# Reading an antibody interface on an OB domain, one trial at a time

We began with the surface that the binder covered: exposed strands flanked by loops, where a run of basic side chains sat close to several acidic ones, with a few hydrophobic residues between them. A binder here had to answer both signs of charge within a small area.

The target was an OB domain-containing protein from Methanocella paludicola. No binding was measured for anything described here; the structures and the outcomes alike were computed.

The target sequence: MSQVVRRSLQKFYSKKLNKPRVYVGRLGDISFYRKKDGYRVLVSDVSLETGEPIADHLWIRSEVLPQTMGLTIGDIIRFTGIVQNYRKEDGSMDFGVDVVQESFAKGVMAI

The starting antibody, heavy and light variable domains: VH: QVHLQQSGAELMKPGASVKISCKATGYDFRYYFMEWVKQRPGHGLEWLGEIGPKEGEIHYNEKFKGKATFTTDTSSNTAYMQLSSLTSEDSAVYYCSRHGPEYGLDYWGQGTSVTVSS VL: DIVMTQATPSIPVTPGESVSISCRSNKSLLLYYGKYRLYWFLQRPGQSPRLLIFRVSNRASGVPDRFSGSGSGTAFTLRISRVEAADVGIYFCLQVRDDPLTFGAGTKLELK

Computed backbone of the complex, before any changes:
């Protein structure tokens, strides 16, 4: 499951051009990211807005607290994100999504 | 509207302890670190440390470790700082300030004066 | 610890003048991807500090556009054009790159 998620995101990564993409998922838990450098936002049942499945769950990075955009935990949300490469605590590399500032909105789950 | 209301001035004897409160309104208290800052004439502003209410994450300035203790009460949206074993060096104005990743220390309490005298 | 130096403790000004306030660090404040956690505050007499500039060059809400920030690496500047009487007070820089968070000693702006 987590291996499938990582490989799905890898195809969107480019060192030269990281194209923003629109995602849909269910807003979950929120915690601090690296002290006060932002938030880690849990999103479940993540797909592209086109319906392509991406992950059962994904921790995305945001400097904006989703609740300040009128969202509630449990909402279906959409957001614009850029795939980034990052190093995990154990030294391994992985792919995640950084939210484009203030792009959170209410969304509709794709079938 | 974001507001930080601190408890009133304290006149203390050496060796005592004091607990300063900072009540937050107008935002979700859980998702912003609370910073504590000391101001004395001639010493400028000194960071004492911070607490993240949701996870209870605490970072102390090593200079004040053991002197200051941070807690929060999320049911009342209040941050607390206790200063122990007071000396004249602890006479200062103490501020709380909210710290968010987007805007930094964007809101400050009005300050709490602590005076330690024999 | 990162040391923040404001070399000028006081600047006398006449209303309408422009002034620059310097802040230097002993270590690069670059965090990642060109981001800097460098902030400017004003403390007016008898008041709490007020955020003026966040992340080097961004004005906080309600701060007039005659305030501007610039800099990179280890050197940062707050510029105030057309100084007004209400600008009197002490200006502090703050770094949030490393713990402990550290302030400059402040630069007092005062009317001649």

Binder residues carried the prefix H: or L: for heavy or light chain, and residues without a prefix belonged to the target. Numbering ran sequentially along each chain.

In the starting model, H:Tyr31 and H:Tyr32 packed on Leu65, and H:Phe33 lay against Phe32, Lys35 and Lys36. H:Glu50 formed a salt bridge with Lys36, and H:Lys54 formed one with Asp29. From the light chain, L:Lys35 and L:Arg37 paired with Glu63, L:Arg37 also with Asp37, and L:Asp99 with Lys35.

## Trial 1: H:Arg30Tyr with H:Pro101Leu

The first trial changed two heavy-chain loops. H:Arg30 had only grazed Phe32, while H:Pro101 packed on Gly38 and Tyr39. Against the parent sequence, the pair was predicted to leave a much poorer binder. The model gave no dependable placement on the target, so no new contacts could be read. One possible reason is that leucine lacks the rigid ring of proline, but the two substitutions were not separated.

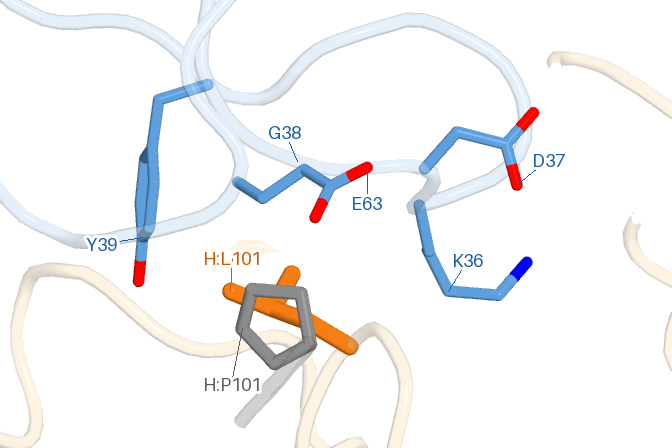
H:Pro101Leu in close-up, with the old side chain in gray, the new one in orange and target residues Lys36, Asp37, Gly38, Tyr39 and Glu63 in blue. The close-ups each come from a single predicted structure, whose polar contacts are dashed; the text follows the consensus of the predictions, so the two can differ.

## Trial 2: H:Glu50Tyr with L:Tyr32His and L:Asp99Glu

The parent sequence was still the starting design. H:Glu50 packed on Lys36 and formed a salt bridge with it, L:Tyr32 grazed Asp37, and L:Asp99 paired with Lys35. Once all three substitutions were made, the modelled interaction with the target was severely undermined. The binder could not be placed with confidence. Tyrosine carries no negative charge to offer Lys36, which may have contributed.

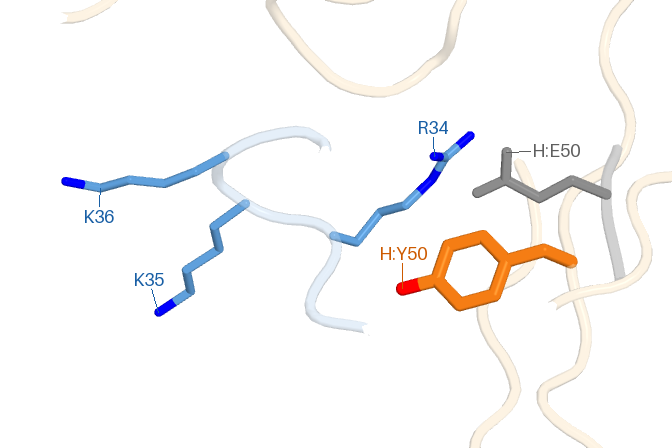
H:Glu50Tyr in close-up, with target residues Arg34, Lys35 and Lys36.

## Trial 3: H:Arg30Pro with H:Glu55Tyr

From the same parent sequence, H:Arg30, with its slight contact to Phe32, became proline, and H:Glu55, which packed on Ser31, became tyrosine. In this binder, the pair was predicted to reduce binding sharply. Again no trustworthy arrangement emerged. Tyrosine is much bulkier than glutamate and may have fitted poorly beside Ser31, though the proline could equally have mattered.

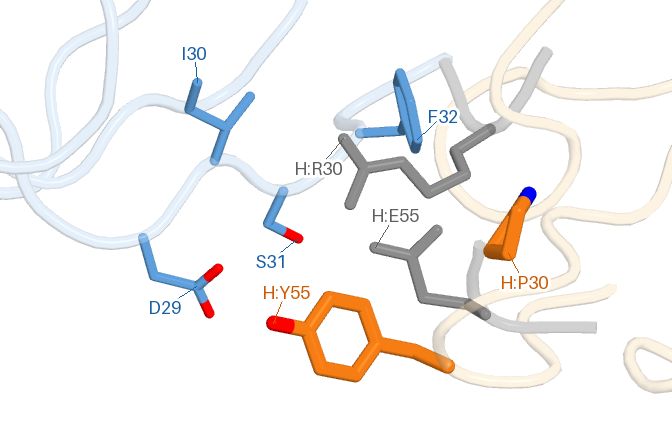
H:Glu55Tyr and H:Arg30Pro in close-up, with target residues Asp29, Ile30, Ser31 and Phe32.

## Trial 4: H:His99Tyr with H:Glu102Arg

H:His99 packed on Lys36. H:Glu102 hydrogen-bonded to Gln101 but sat close to Glu102 of the target, a residue of like charge. Taken on its own, this double variant was predicted to bind the target more tightly than the parent sequence, and it became the new parent.

The binder shifted in the model. H:Tyr99 now packed on Phe32 and Arg34 and hydrogen-bonded to Asp37. H:Arg102 kept the bond to Gln101 and added a salt bridge with Glu102. L:Arg55 gained salt bridges with Asp37 and Glu63, while L:Asp99 lost its pairing with Lys35. Replacing a like-charge contact with an opposite-charge one probably helped, although the tyrosine arrived at the same time.

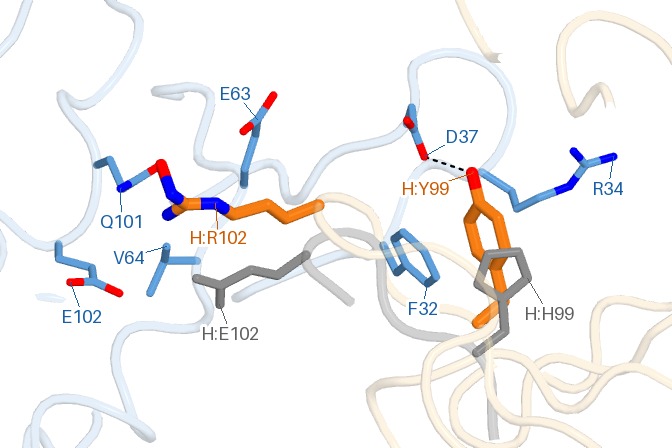
H:Glu102Arg and H:His99Tyr in close-up, with target residues Phe32, Arg34, Asp37, Glu63, Val64, Gln101 and Glu102.

## Trial 5: H:Lys54Gly with H:Gly100Arg and H:Arg102Phe

Working now from the trial 4 design, H:Lys54 held a salt bridge with Asp29 and a hydrogen bond to the backbone of Ile30. H:Gly100 grazed Phe32, and H:Arg102 engaged Gln101 and Glu102. The predicted effect of the triple substitution on binding was unfavorable. H:Gly54 and H:Arg100 made no steady contact, and H:Phe102 packed on Glu63 and Gln101. The binder shifted, and H:Tyr99 lost its hydrogen bond to Asp37. Two salt bridges to acidic target residues had gone, a likely part of the cost.

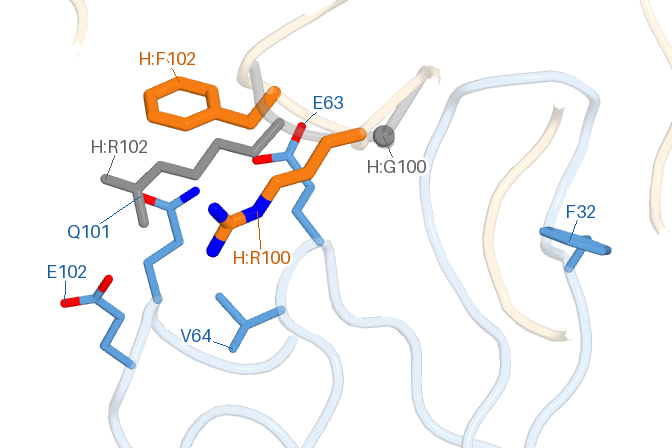
H:Arg102Phe and H:Gly100Arg in close-up, with target residues Phe32, Glu63, Val64, Gln101 and Glu102.

## Trial 6: H:Tyr32Ser with H:Phe33Met and L:Arg37Asp

The trial 4 design remained the parent sequence. H:Tyr32 lightly touched Phe32, Tyr39 and Thr68, H:Phe33 packed on Phe32 and Arg34, and L:Arg37 formed a salt bridge with Asp37. Against the parent sequence, the three substitutions were predicted to leave a far poorer binder, with no settled position on the target. L:Arg37Asp would set a negative charge near the negative Asp37, a plausible contributor, but two aromatic side chains were lost as well.

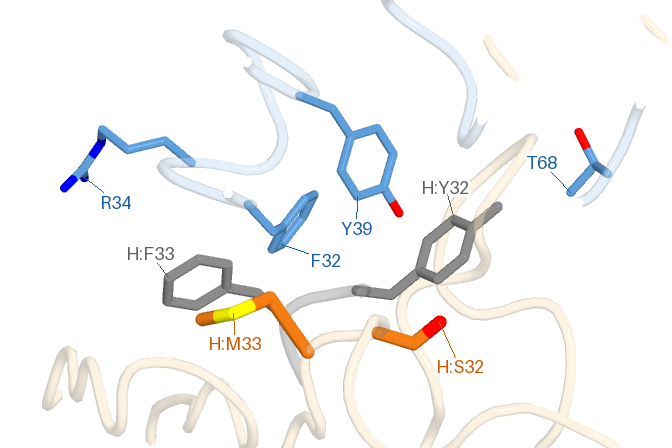
H:Phe33Met and H:Tyr32Ser in close-up, with target residues Phe32, Arg34, Tyr39 and Thr68.

## Trial 7: H:Glu50His with H:Arg102Tyr and L:Arg55His

In the same parent, H:Glu50 paired with Arg34, H:Arg102 engaged Gln101 and Glu102, and L:Arg55 bridged Asp37 and Glu63. Once these three were replaced, the predicted interaction was preserved at about the parent's level. H:His50 hydrogen-bonded to Arg34, H:Tyr102 packed on Glu63 and Gln101, and L:His55 only brushed Glu63. Elsewhere, H:Glu35 picked up a salt bridge with Arg34, which may have offset some of the lost charge pairing.

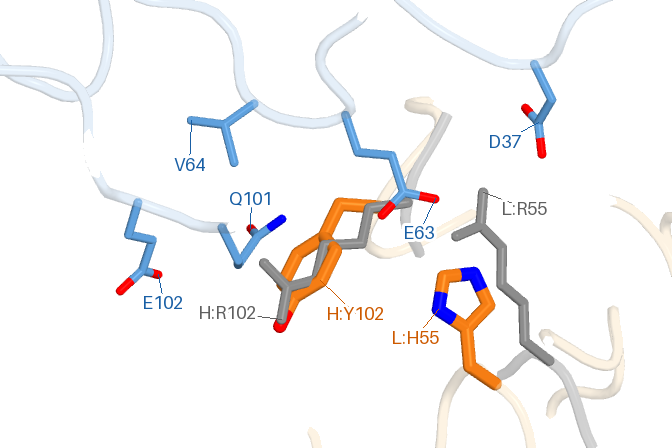
H:Arg102Tyr and L:Arg55His in close-up, with target residues Asp37, Glu63, Val64, Gln101 and Glu102.

## Trial 8: H:Gly100Phe with H:Arg102Ser

The parent sequence had not changed. H:Gly100 sat at the edge of Phe32, and H:Arg102 made its contacts with Gln101 and Glu102. In this binder, the pair was predicted to reduce binding greatly, and the modelled complex was too uncertain to interpret. Serine is short and uncharged, so it could not replace the salt bridge with Glu102. The bulk of phenylalanine at position 100 may also have intruded.

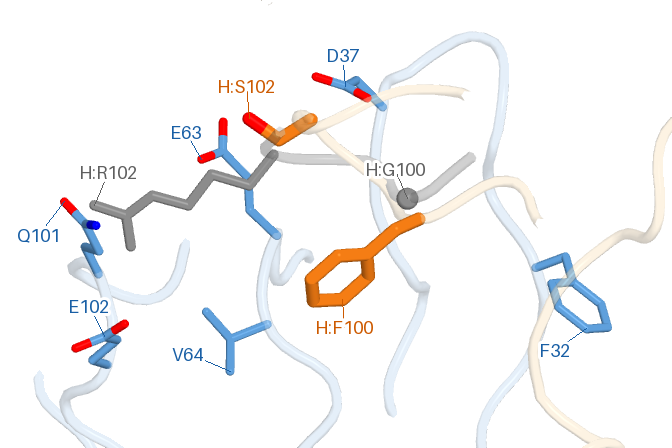
H:Arg102Ser and H:Gly100Phe in close-up, with target residues Phe32, Asp37, Glu63, Val64, Gln101 and Glu102.

## Trial 9: L:Tyr32Phe with L:Leu101Ser

Still on the trial 4 design, L:Tyr32 packed on Lys36 and L:Leu101 grazed Arg34. Taken on its own, this double variant was predicted to bind about as tightly as the parent sequence. Neither new residue held a steady contact. The binder shifted: H:Glu35 and H:Glu50 gained salt bridges with Lys36, while H:Tyr99 lost its hydrogen bond to Asp37. These gains and losses may roughly have cancelled.

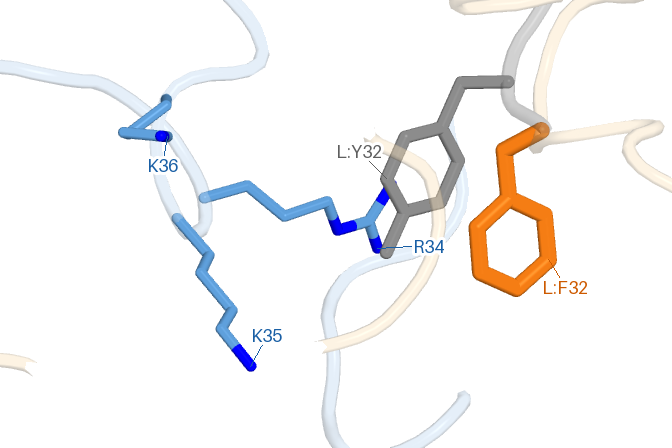
L:Tyr32Phe in close-up, with target residues Arg34, Lys35 and Lys36.

## Trial 10: H:Lys54Asn with H:Tyr99Trp and H:Pro101Leu

Against the same parent, H:Lys54 paired with Asp29, H:Tyr99 packed on Phe32 and Arg34 and bonded to Asp37, and H:Pro101 packed on a patch running from Phe32 to Glu63. The predicted effect of the three substitutions was strongly unfavorable, with no believable placement. Asparagine is neutral and could not keep the salt bridge with Asp29, one likely loss among several possible ones.

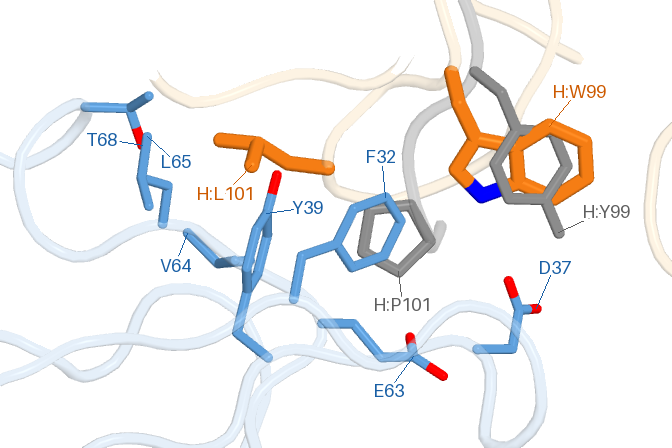
H:Pro101Leu and H:Tyr99Trp in close-up, with the variant laid onto the earlier design's pose and target residues Phe32, Asp37, Tyr39, Glu63, Val64, Leu65 and Thr68 drawn.

## Trial 11: H:Gly100Ala with L:Tyr32Glu and L:Arg97Leu

The trial 4 design was the parent once more. H:Gly100 grazed Phe32, L:Tyr32 packed on Lys36, and L:Arg97 had no steady contact. Against the parent sequence, the three substitutions were predicted to leave a much better binder, and all three were carried forward.

L:Glu32 formed a salt bridge with Arg61, whereas H:Ala100 and L:Leu97 had no steady contact. H:Arg102 gained a hydrogen bond from its backbone to Asp37. The new opposite-charge pair is the clearest candidate for the gain, but nothing isolated it from the other two substitutions.

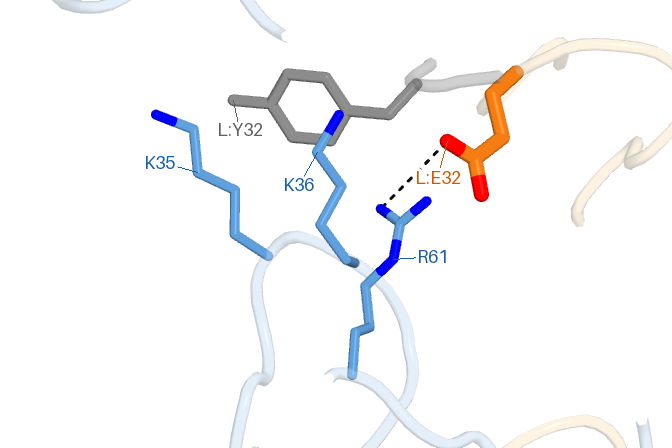
L:Tyr32Glu in close-up, with target residues Lys35, Lys36 and Arg61.

## Trial 12: H:Arg102Phe with L:Leu31Pro

In the new parent sequence, H:Arg102 held salt bridges with Glu63 and Glu102 and also engaged Gln101, while L:Leu31 packed on Lys36. Once both were replaced, the predicted interaction was undermined. H:Phe102 packed on Glu63, Val64 and Gln101, and L:Pro31 made no steady contact. The binder shifted and H:Lys54 lost its salt bridge with Asp29. Phenylalanine offers no charge to the two glutamates, a probable factor.

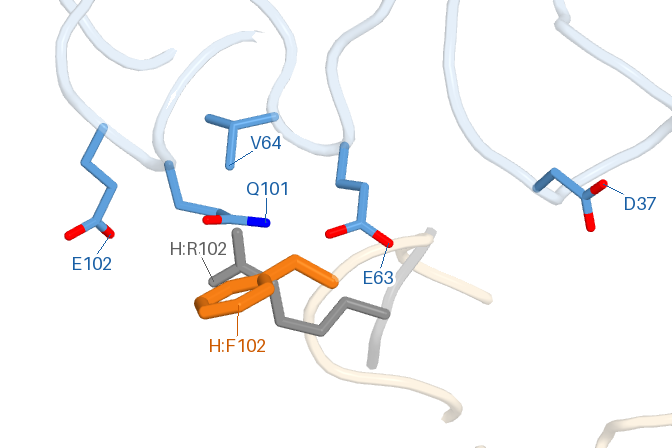
H:Arg102Phe in close-up, with target residues Asp37, Glu63, Val64, Gln101 and Glu102.

## Trial 13: H:Tyr99His with L:Glu32Tyr

Both substitutions restored the starting residues in the trial 11 design. H:Tyr99 had packed on and hydrogen-bonded to Asp37, and L:Glu32 had paired with Arg61. In this binder, the pair was predicted to reduce binding heavily. H:His99 packed on Lys36 instead, and L:Tyr32 found no steady contact. Losing the charge pair with Arg61 probably contributed, alongside the lost contacts to Asp37.

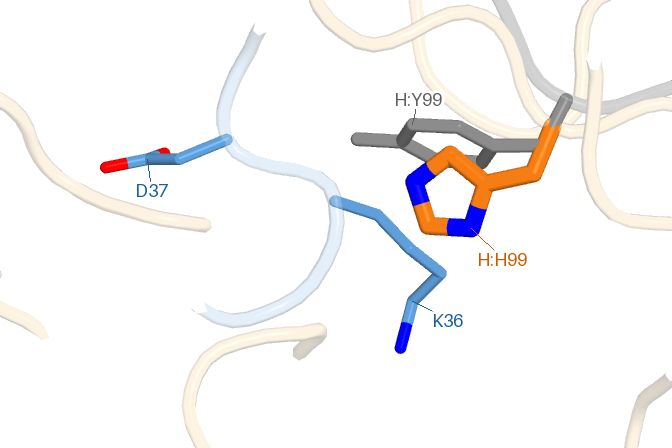
H:Tyr99His in close-up, with target residues Lys36 and Asp37.

## Trial 14: H:Tyr99Ile with L:Glu32Lys

The same two positions of the trial 11 design, with the same contacts, now took other residues. Taken on its own, this double variant was predicted to bind less tightly than the parent sequence. H:Ile99 packed on Lys36, and L:Lys32 merely grazed Tyr86. Lysine shares the positive charge of Arg61, so it could not restore that salt bridge; isoleucine, being nonpolar, could not renew the side-chain bond to Asp37.

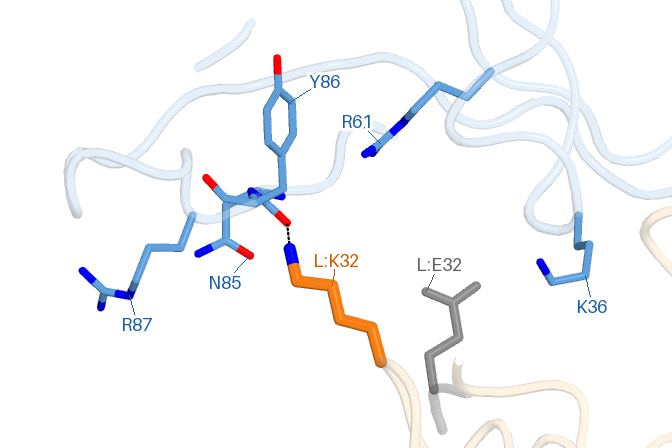
L:Glu32Lys in close-up, with target residues Lys36, Arg61, Asn85, Tyr86 and Arg87.

## Trial 15: H:Tyr32Leu with H:Arg102Ile

With the trial 11 design still the parent, H:Tyr32 packed on Leu65, and H:Arg102 engaged Asp37, Glu63, Gln101 and Glu102. The predicted effect of this pair on binding was severely unfavorable. H:Leu32 only skimmed Tyr39 and Leu65. H:Ile102 kept the backbone hydrogen bond to Asp37 and packed on Glu63, but its uncharged side chain could form no salt bridge, a likely part of the loss.

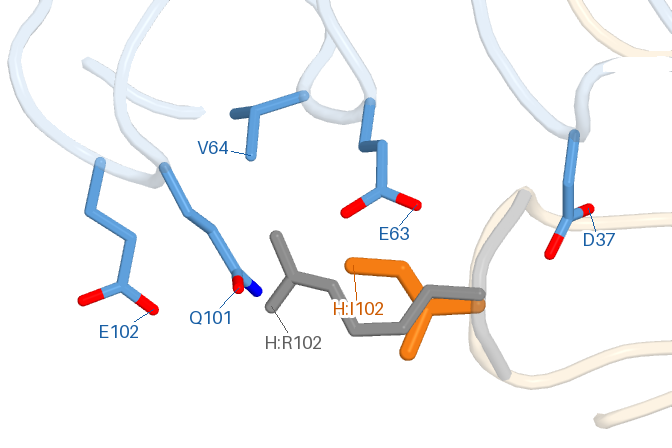
H:Arg102Ile in close-up, with target residues Asp37, Glu63, Val64, Gln101 and Glu102.

## The design that came through

The trial 11 design finished as the overall best, predicted to be far better than the start, with moderate confidence in its modelled interface. It carried H:His99Tyr, H:Gly100Ala, H:Glu102Arg, L:Tyr32Glu and L:Arg97Leu.

The final sequence: VH: QVHLQQSGAELMKPGASVKISCKATGYDFRYYFMEWVKQRPGHGLEWLGEIGPKEGEIHYNEKFKGKATFTTDTSSNTAYMQLSSLTSEDSAVYYCSRYAPRYGLDYWGQGTSVTVSS VL: DIVMTQATPSIPVTPGESVSISCRSNKSLLLEYGKYRLYWFLQRPGQSPRLLIFRVSNRASGVPDRFSGSGSGTAFTLRISRVEAADVGIYFCLQVLDDPLTFGAGTKLELK

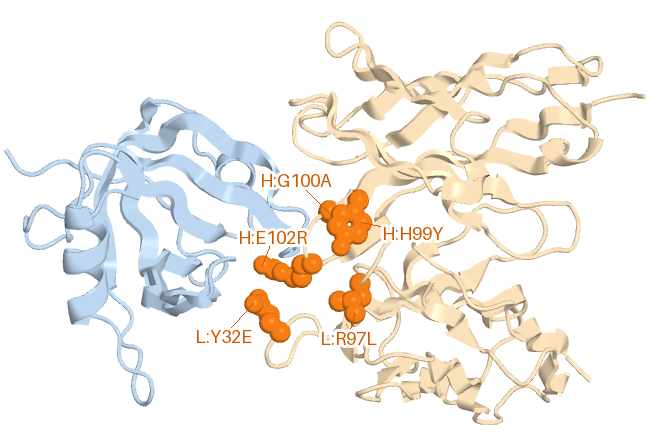
The whole final complex, with the target in pale blue, the binder in pale orange and the side chains that differ from the start as orange spheres.

## What this target wants from a binder

The predictions favored matching charge with opposite charge. At H:102, facing Glu63 and Glu102, they favored arginine. Phenylalanine, serine and isoleucine all appeared in poorer variants, while tyrosine was tolerated once, in the earlier parent. At L:32, glutamate suited Arg61; lysine and a return to tyrosine both accompanied losses. H:Lys54 answered Asp29, and both variants that replaced it fared worse.

At H:99, tyrosine was favored for its contacts with Asp37, over histidine, isoleucine or tryptophan. The aromatic residues H:Tyr32 and H:Phe33 seemed worth keeping beside Leu65 and Phe32, as did H:Pro101, since leucine there featured in two steep losses. At H:100, small residues looked safer than arginine or phenylalanine. H:50 was more forgiving: histidine was tolerated, whereas tyrosine came with a steep loss.

What the predictions advised against was like charge near the acidic patch and uncharged replacements for its salt-bridge partners. Because every trial combined substitutions, each of these position-by-position lessons remains an inference.